# Design review: a minibinder for a DUF2750 domain-containing protein

The target was a DUF2750 domain-containing protein from Pseudomonadota.

Target sequence: MTTQHPLLQMNAFERLEASVELIKTSGKLFILKDEHGCVMLTTDDEDGIPVWPESSLALLWATEDWSDCEAMEISTKDFLTKWVGGMTQDNLTVMICPVPGEEGEVMEPEEFAQQI

Starting binder: SPIDPGKILRMVEEALRSEEALERLMEELFRIKDILREMWLRAPSEEEGRRLRELHNLVARLRITYDLMIPGGLSEEFKQEIQRVAEKIEEVLS

This is the structural model for those sequences.
């Protein structure tokens, strides 16, 4: 039996729920960064920041074009006091725990903040 | 032209020496990133679109770094990234 992270067996909504519980327990979450700063996902309509409940899940993306990325820890306190406001001001969404091959749930930073 | 690379380079010189000028540069970059998205979506070729999307991404991420990741000051690393992004703006848009 493979011993992959349990969240990899979940759909996007289940990963959101599990991520919220993990973040509440640990008091922290993770983003990816490279030499240019925080990794941002760009679509035709919006820009968003992917976040993960554990660094191991973020680092699944550190391959090929993203091989030089690192996971960066953000405390829940810093996220609530600084990131939510800054992301809202910059018209950024949050994508929760995308995994290779499947996006995560997307929501406004203030909505996510209410859950963690 | 809605984006003037020469103006951006002059704003960068000021921003490296003044917190107030840095704030003005960041406001201008916020405006520019939206223009770059419009240009990317209307690009006449896939290659031009890709270059504009990459530039949009770099400009937007510079804003994120300024707003969210620099605790209390202007680092040498951030100064270098500001200059690099401005040079990229000139390269792509000139």
């Amino acid at each position: 039996m493979t011993t992959q992270h349990p969240l990899l067996q979940m759909n996007a909504f289940e990963r959101l729920e599990a991520s919220v519980e993990l973040i509440k327990t640990s008091g922290k979450l993770f983003i990816l960064k490279d030499e240019h700063g925080c990794v941002m996902l760009t679509t035709d309509d919006e820009d968003g920041i992917p976040v993960w409940p554990e660094s191991s899940l973020a680092l699944l993306w550190a391959t090929e074009d993203w091989s030089d990325c690192e996971a960066m820890e953000i405390s829940t306190k810093d996220f609530l006091t600084k990131w939510v406001g800054g992301m809202t001001q910059d018209n950024l969404t949050v994508m929760i725990c995308p995994v290779p091959g499947e996006e995560g749930e997307v929501m406004e930073p203030e909505e996510f903040a209410q859950q963690i | 032209s809605p984006i003037d690379p020469g103006k951006i380079l002059r704003m960068v010189e000021e921003a490296l020496r003044s917190e107030e000028a840095l704030e003005r540069l960041m406001e201008e970059l916020f405006r520019i990133k939206d223009i770059l998205r419009e240009m990317w979506l209307r690009a006449p070729s896939e290659e031009e679109g890709r270059r504009l999307r990459e530039l949009h991404n770099l400009v937007a991420r510079l804003r994120i770094t300024y707003d969210l990741m620099i605790p209390g000051g202007l680092s040498e690393e951030f100064k270098q990234e500001i200059q690099r992004v401005a040079e990229k703006i000139e390269e792509v848009l000139s």

All structures and binding effects described here were predicted by computation, and none was measured.

## The target's loops around H36 and D44

The first variant made R37Q+R61V in the starting binder, the initial baseline. Binder R37 had formed a salt bridge with target D47 and hydrogen-bonded to the T43 and D44 backbone. Binder R61 had paired with target D34, lain against H36 and M40, and hydrogen-bonded to the G37 and C38 backbone. Predicted binding dropped sharply. Q37 made no lasting contact, V61 only rested on target G37 and M40, and the binder shifted. Both replacements probably lacked the reach and charge to hold these acidic loops.

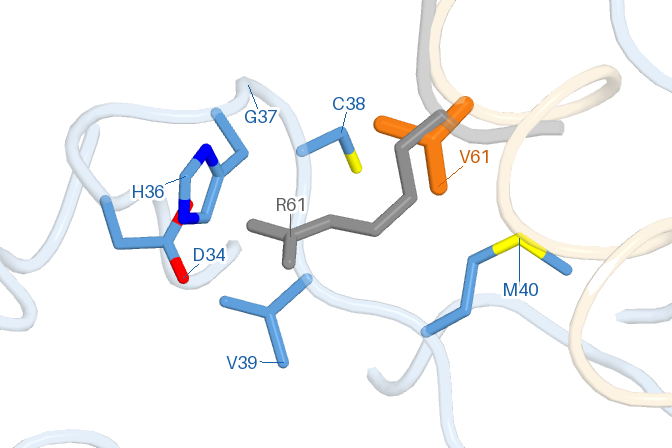
R61V beside target D34 and H36 through M40, with the old side chain gray, the new one orange and target residues blue. The close-ups each come from a single predicted structure, whose polar contacts are dashed; a bond that most other predictions lack is treated as absent in the text.

R61E+R63H changed R61 along with binder R63, which had formed a salt bridge with target D90. The complex was predicted to be far less stable. H63 still hydrogen-bonded to D90, but E61 lost the bonds to target G37 and C38 and brought a negative charge near D34, a likely source of repulsion.

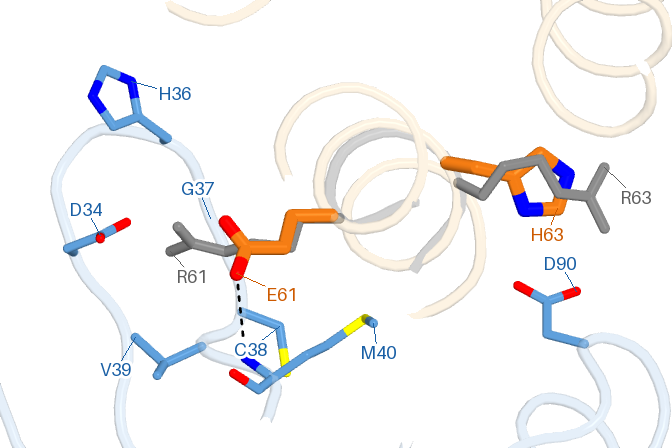
R61E+R63H with target D34, H36 through M40, and D90.

K33L+R61F replaced the same loop-binding arginine and binder K33, which had only grazed target D47 and D90. The model expected binding to fall steeply. No reliable bound arrangement emerged, so contacts could not explain the loss, although phenylalanine cannot supply arginine's polar bonds.

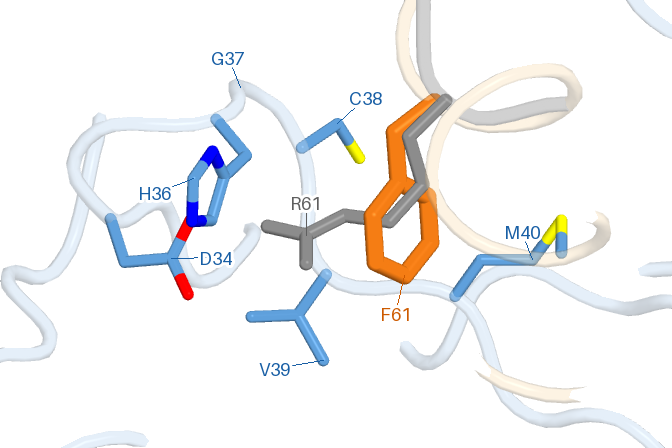
R61F, laid onto the baseline's pose, with target D34 and H36 through M40.

## The target's strands and the interface rim

In H56K+M69H, binder H56 had hydrogen-bonded to target D47, while M69 had touched target K33, G37, C38, M72 and W83. The variant was predicted to perform on par with the baseline and was not kept. K56 formed a salt bridge with D47 and a hydrogen bond to target T42, whereas H69 found no steady partner. Gains and losses may have cancelled.

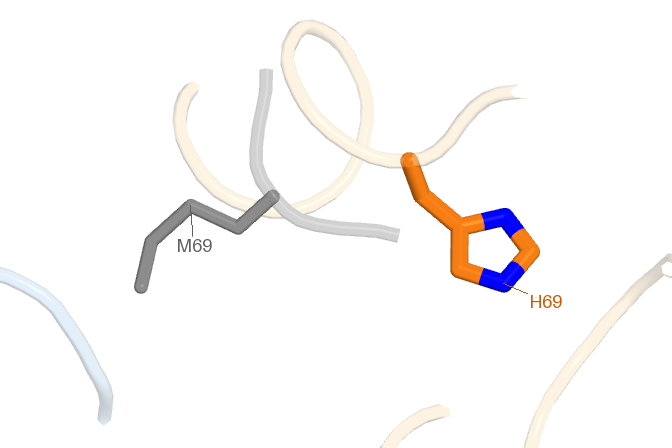
M69H, with the old binder laid onto the new pose and no target residue near enough to draw.

W40K+N57Q+E81N changed binder residues that had touched target T42, the M40 backbone and H36, respectively. The changes reduced predicted binding. K40 lost contact, Q57 bonded to T42 instead of M40, and N81 bonded to H36 and the target's E35 backbone. Binder R37 also lost its hold on target T43, D44 and E46, suggesting that this loop was less well supported.

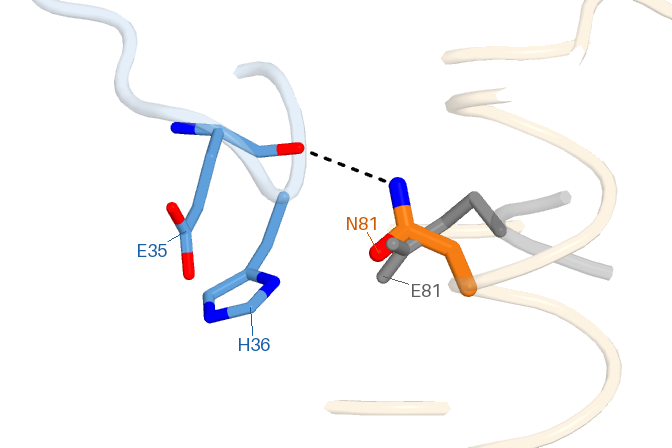
E81N beside target E35 and H36.

K33E+R84L altered the rim, where binder K33 had brushed target D47 and D90, and R84 had brushed E35 and H36. Computed binding dropped. Neither new residue made a steady contact, so contacts explained little. Making the binder more negative near an acidic surface may have been the cost.

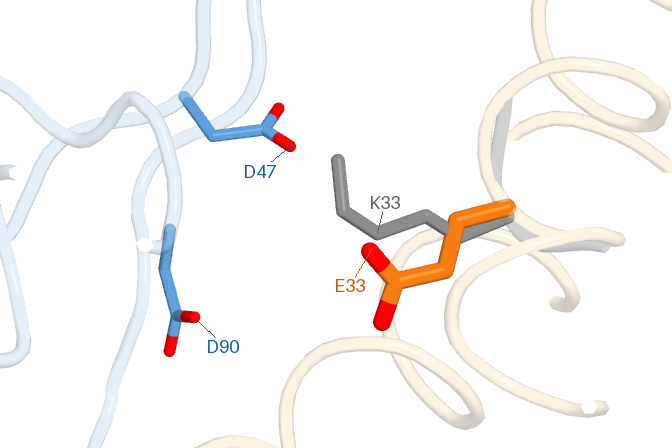
Binder K33E near target D47 and D90.

## Around target D34 and D90

R61Q+D67Y replaced the binder's partner for target D34, along with an aspartate that had sat near the like-charged target D90. The modelled complex was about as stable as before, and the baseline stood. Q61 hydrogen-bonded to D34 and kept the bonds to the target's G37 and C38 backbone, while Y67 merely skimmed target K82. Those bonds may have mattered more than the positive charge, though relief of repulsion at position 67 could have masked a loss.

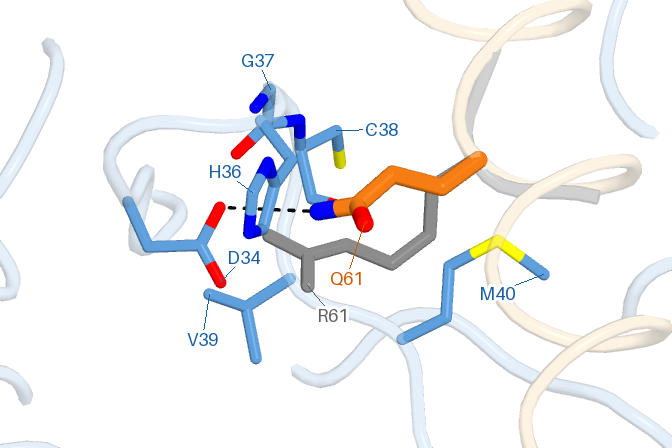
R61Q with target D34 and H36 through M40.

R63Y+P71A replaced the arginine paired with target D90 and a binder proline that had no lasting contact. The model expected binding to rise, and this variant became the baseline. Y63 both hydrogen-bonded to D90 and lay against it. Binder W40 gained contact with target T43, and binder T65 bonded to the target's C38 backbone. A71 stayed off the target but may have steadied helix 3, since alanine suits helices better than proline. Neither change was tested alone.

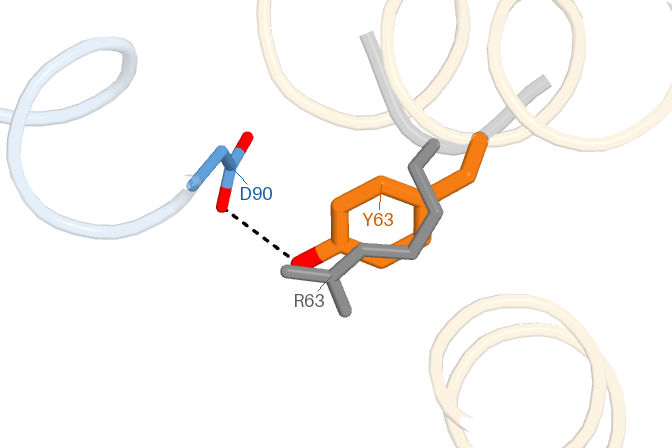
R63Y beside target D90.

R37Q+Y63W+E81N changed the binder's partners for target D47 and its adjoining loop, D90 and H36, respectively. The variant was predicted to perform worse than the new baseline. W63 and N81 kept their partners, but Q37 only brushed target D45. The loss of arginine's salt bridge and backbone bonds was the likeliest cause.

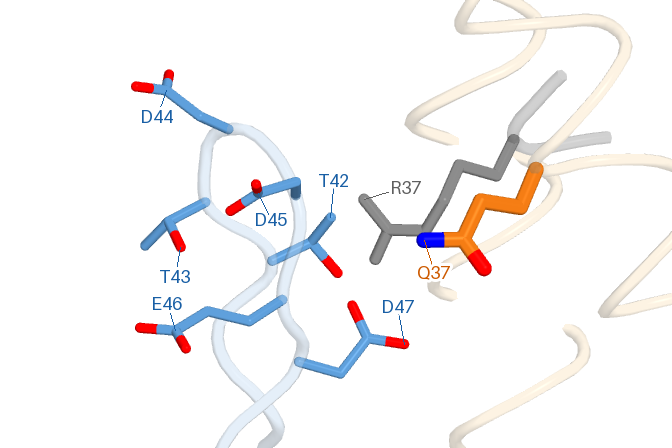
R37Q with target T42 through D47.

## Binder helix 3 along target H36 to D47

L58T+R61N shortened binder residues that had both rested on target H36, with R61 also bonding to the surrounding loop. The pair greatly reduced predicted binding. T58 lost contact, and N61 kept only the bond to the target's C38 backbone. Asparagine, a carbon shorter than the tolerated glutamine, probably could not span the loop, though lost leucine packing may also have contributed.

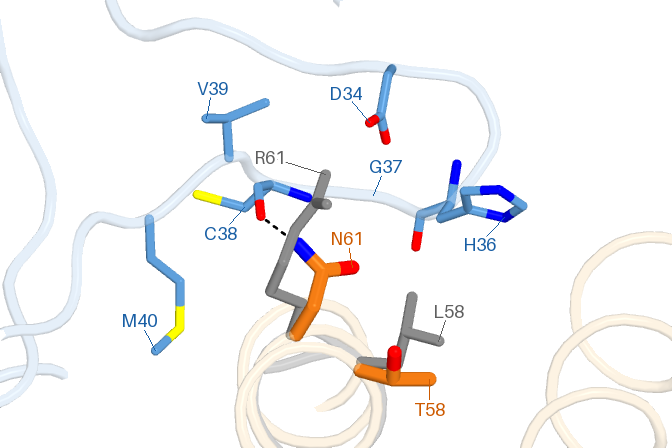
L58T+R61N with target D34 and H36 through M40.

In N57F+L68Y+M69E, binder N57 had hydrogen-bonded to target T42 and the M40 backbone, while L68 and M69 had covered the area around target W83. Computed binding dropped sharply. The binder could not be placed reliably, leaving the cause uncertain. Bulk at a hydrogen-bonding site and charge beside a nonpolar patch were both plausible liabilities.

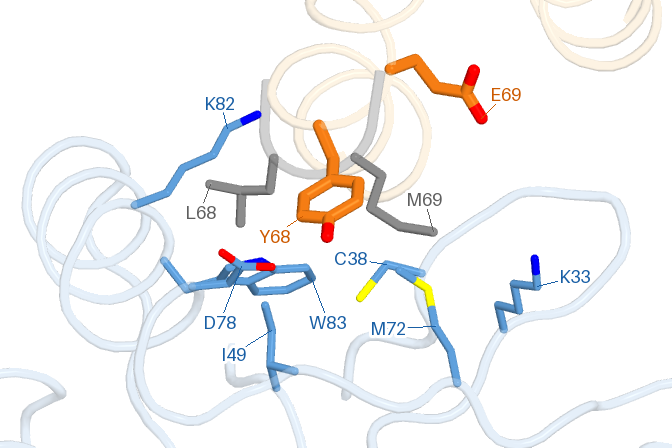
L68Y+M69E, laid onto the baseline's pose, with target residues including C38, M72, K82 and W83.

A60R+R61F replaced a small binder residue that had sat against target M40, together with the neighboring loop-binding arginine. The complex was predicted to be far less stable. There was no trustworthy pose to interpret. The earlier R61F variant had behaved alike, which implicated phenylalanine without clearing R60 of possible crowding.

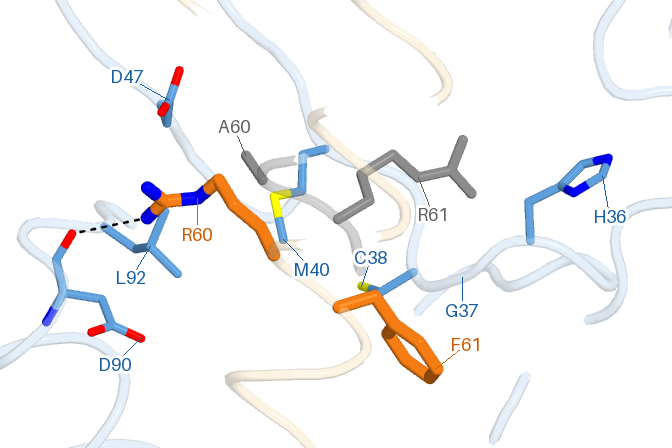
A60R+R61F with target residues including H36, M40, D47 and D90.

In F30L+H56I, binder F30 had leaned on target D90, and H56 had hydrogen-bonded to target D47. The model expected a large fall in binding. Neither replacement held a contact, and binder R37 and W40 lost some of their grip around target T42 to E46. Since lysine had been tolerated at position 56, a polar partner for D47 appeared useful, although the share due to F30L was unknown.

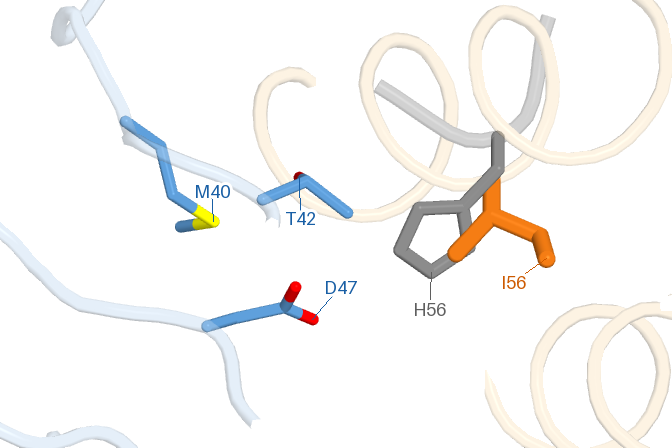
H56I with target M40, T42 and D47.

## The W83 patch and the T42 to D45 loop

W40F+Y63R+I64F restored the arginine facing target D90 and exchanged nonpolar side chains. Binder W40 had lain along target T42 to D44, and I64 had touched target M40 and L92. The variant was predicted to outperform the baseline and replaced it. F64 kept those partners, added target C38, I49, W83, G86 and M87, and bonded through its backbone to D90. F40 touched only T42, R63 regained its salt bridge, and binder R53 paired with target D44. Better filling of a hydrophobic pocket by F64 was the likeliest explanation, but that change was not isolated.

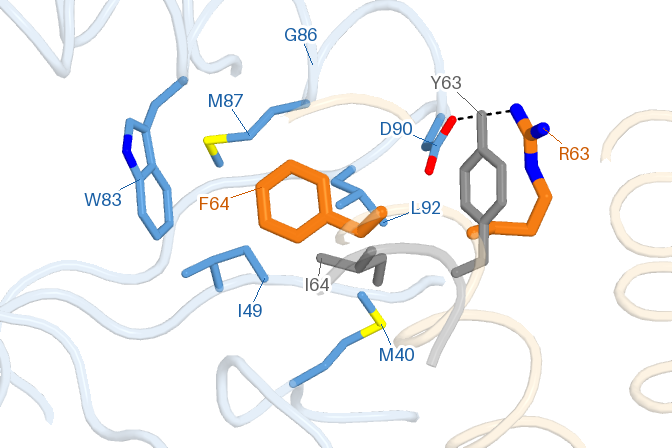
Y63R+I64F with target M40, I49, W83, G86, M87, D90 and L92.

R50K+Q83R changed binder residues that had no steady contact with the target. The pair left predicted binding about the same and was not carried forward. The new side chains also stayed clear of the target, which probably explained the lack of effect.

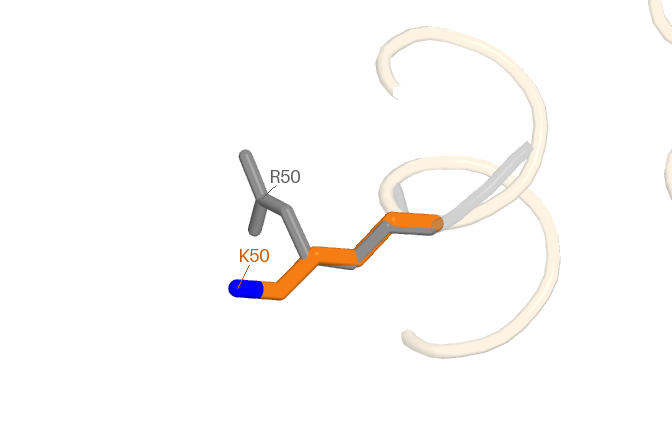
R50K, with no target residue close enough to draw.

In F40M+L41K+V85I, binder F40 had touched target T42, L41 had touched target D44, and V85 had lacked a target partner. Modelled binding dropped. Yet M40 and K41 of the binder kept those contacts, and K41 added a salt bridge to target D45. The contacts did not account for the result.

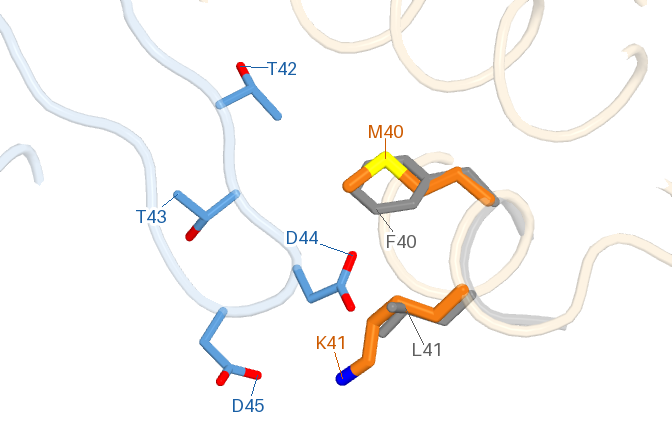
F40M+L41K with target T42 through D45.

In R53K+A60V+F64Y, binder R53 had bonded to target D44 and the T42 backbone, A60 had rested on target M40, and F64 had filled the pocket. The complex was predicted to be far less stable. K53 merely touched T42, and V60 met target D47 instead of M40. Y64 stayed in the pocket, hydrogen-bonding to the target's W83 backbone but losing C38. The missing salt bridge, extra bulk at position 60 or burial of a hydroxyl could each have contributed.

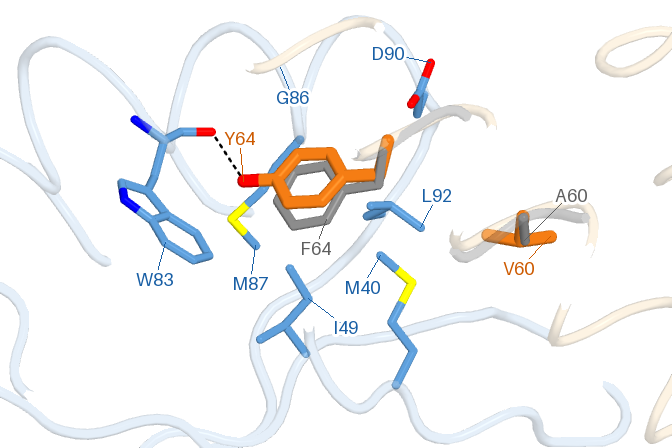
A60V+F64Y with target M40, I49, W83, G86, M87, D90 and L92.

## The whole interface

The best design was the baseline established by W40F+Y63R+I64F. Because position 63 had returned to arginine, it differed from the start by W40F+I64F+P71A. It was predicted to bind far better than the starting binder, with a confidently modelled interface.

Final binder: SPIDPGKILRMVEEALRSEEALERLMEELFRIKDILREMFLRAPSEEEGRRLRELHNLVARLRFTYDLMIAGGLSEEFKQEIQRVAEKIEEVLS

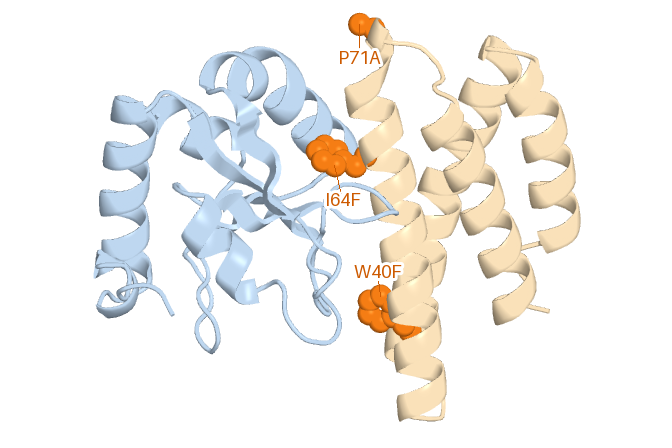
The final complex, with the target pale blue, the binder pale orange and side chains that differ from the start as orange spheres.

The predictions favored a nonpolar center surrounded by partners for the target's acidic residues and exposed backbone. At the center, they favored binder F64 in the pocket lined by target M40, I49, W83, M87 and L92, with a small A60 and a nonpolar L68 nearby. Binder F30, F40, L41 and L58 supplied further packing.

Around that center, they favored arginine at binder position 37 for target D47 and its adjoining loop, and a long hydrogen-bond donor at 61, arginine or possibly glutamine, for target D34, G37 and C38. The best design also used binder R53 for target D44, H56 for D47, N57 for the M40 backbone and R63 for D90. Lysine at 56 and tyrosine at 63 appeared acceptable.

The predictions disfavored short, nonpolar or acidic residues at binder position 61, glutamine at 37, loss of the polar group at 56 and added negative charge at the rim near position 33. Every variant combined changes, so each preference for a single position remained an inference.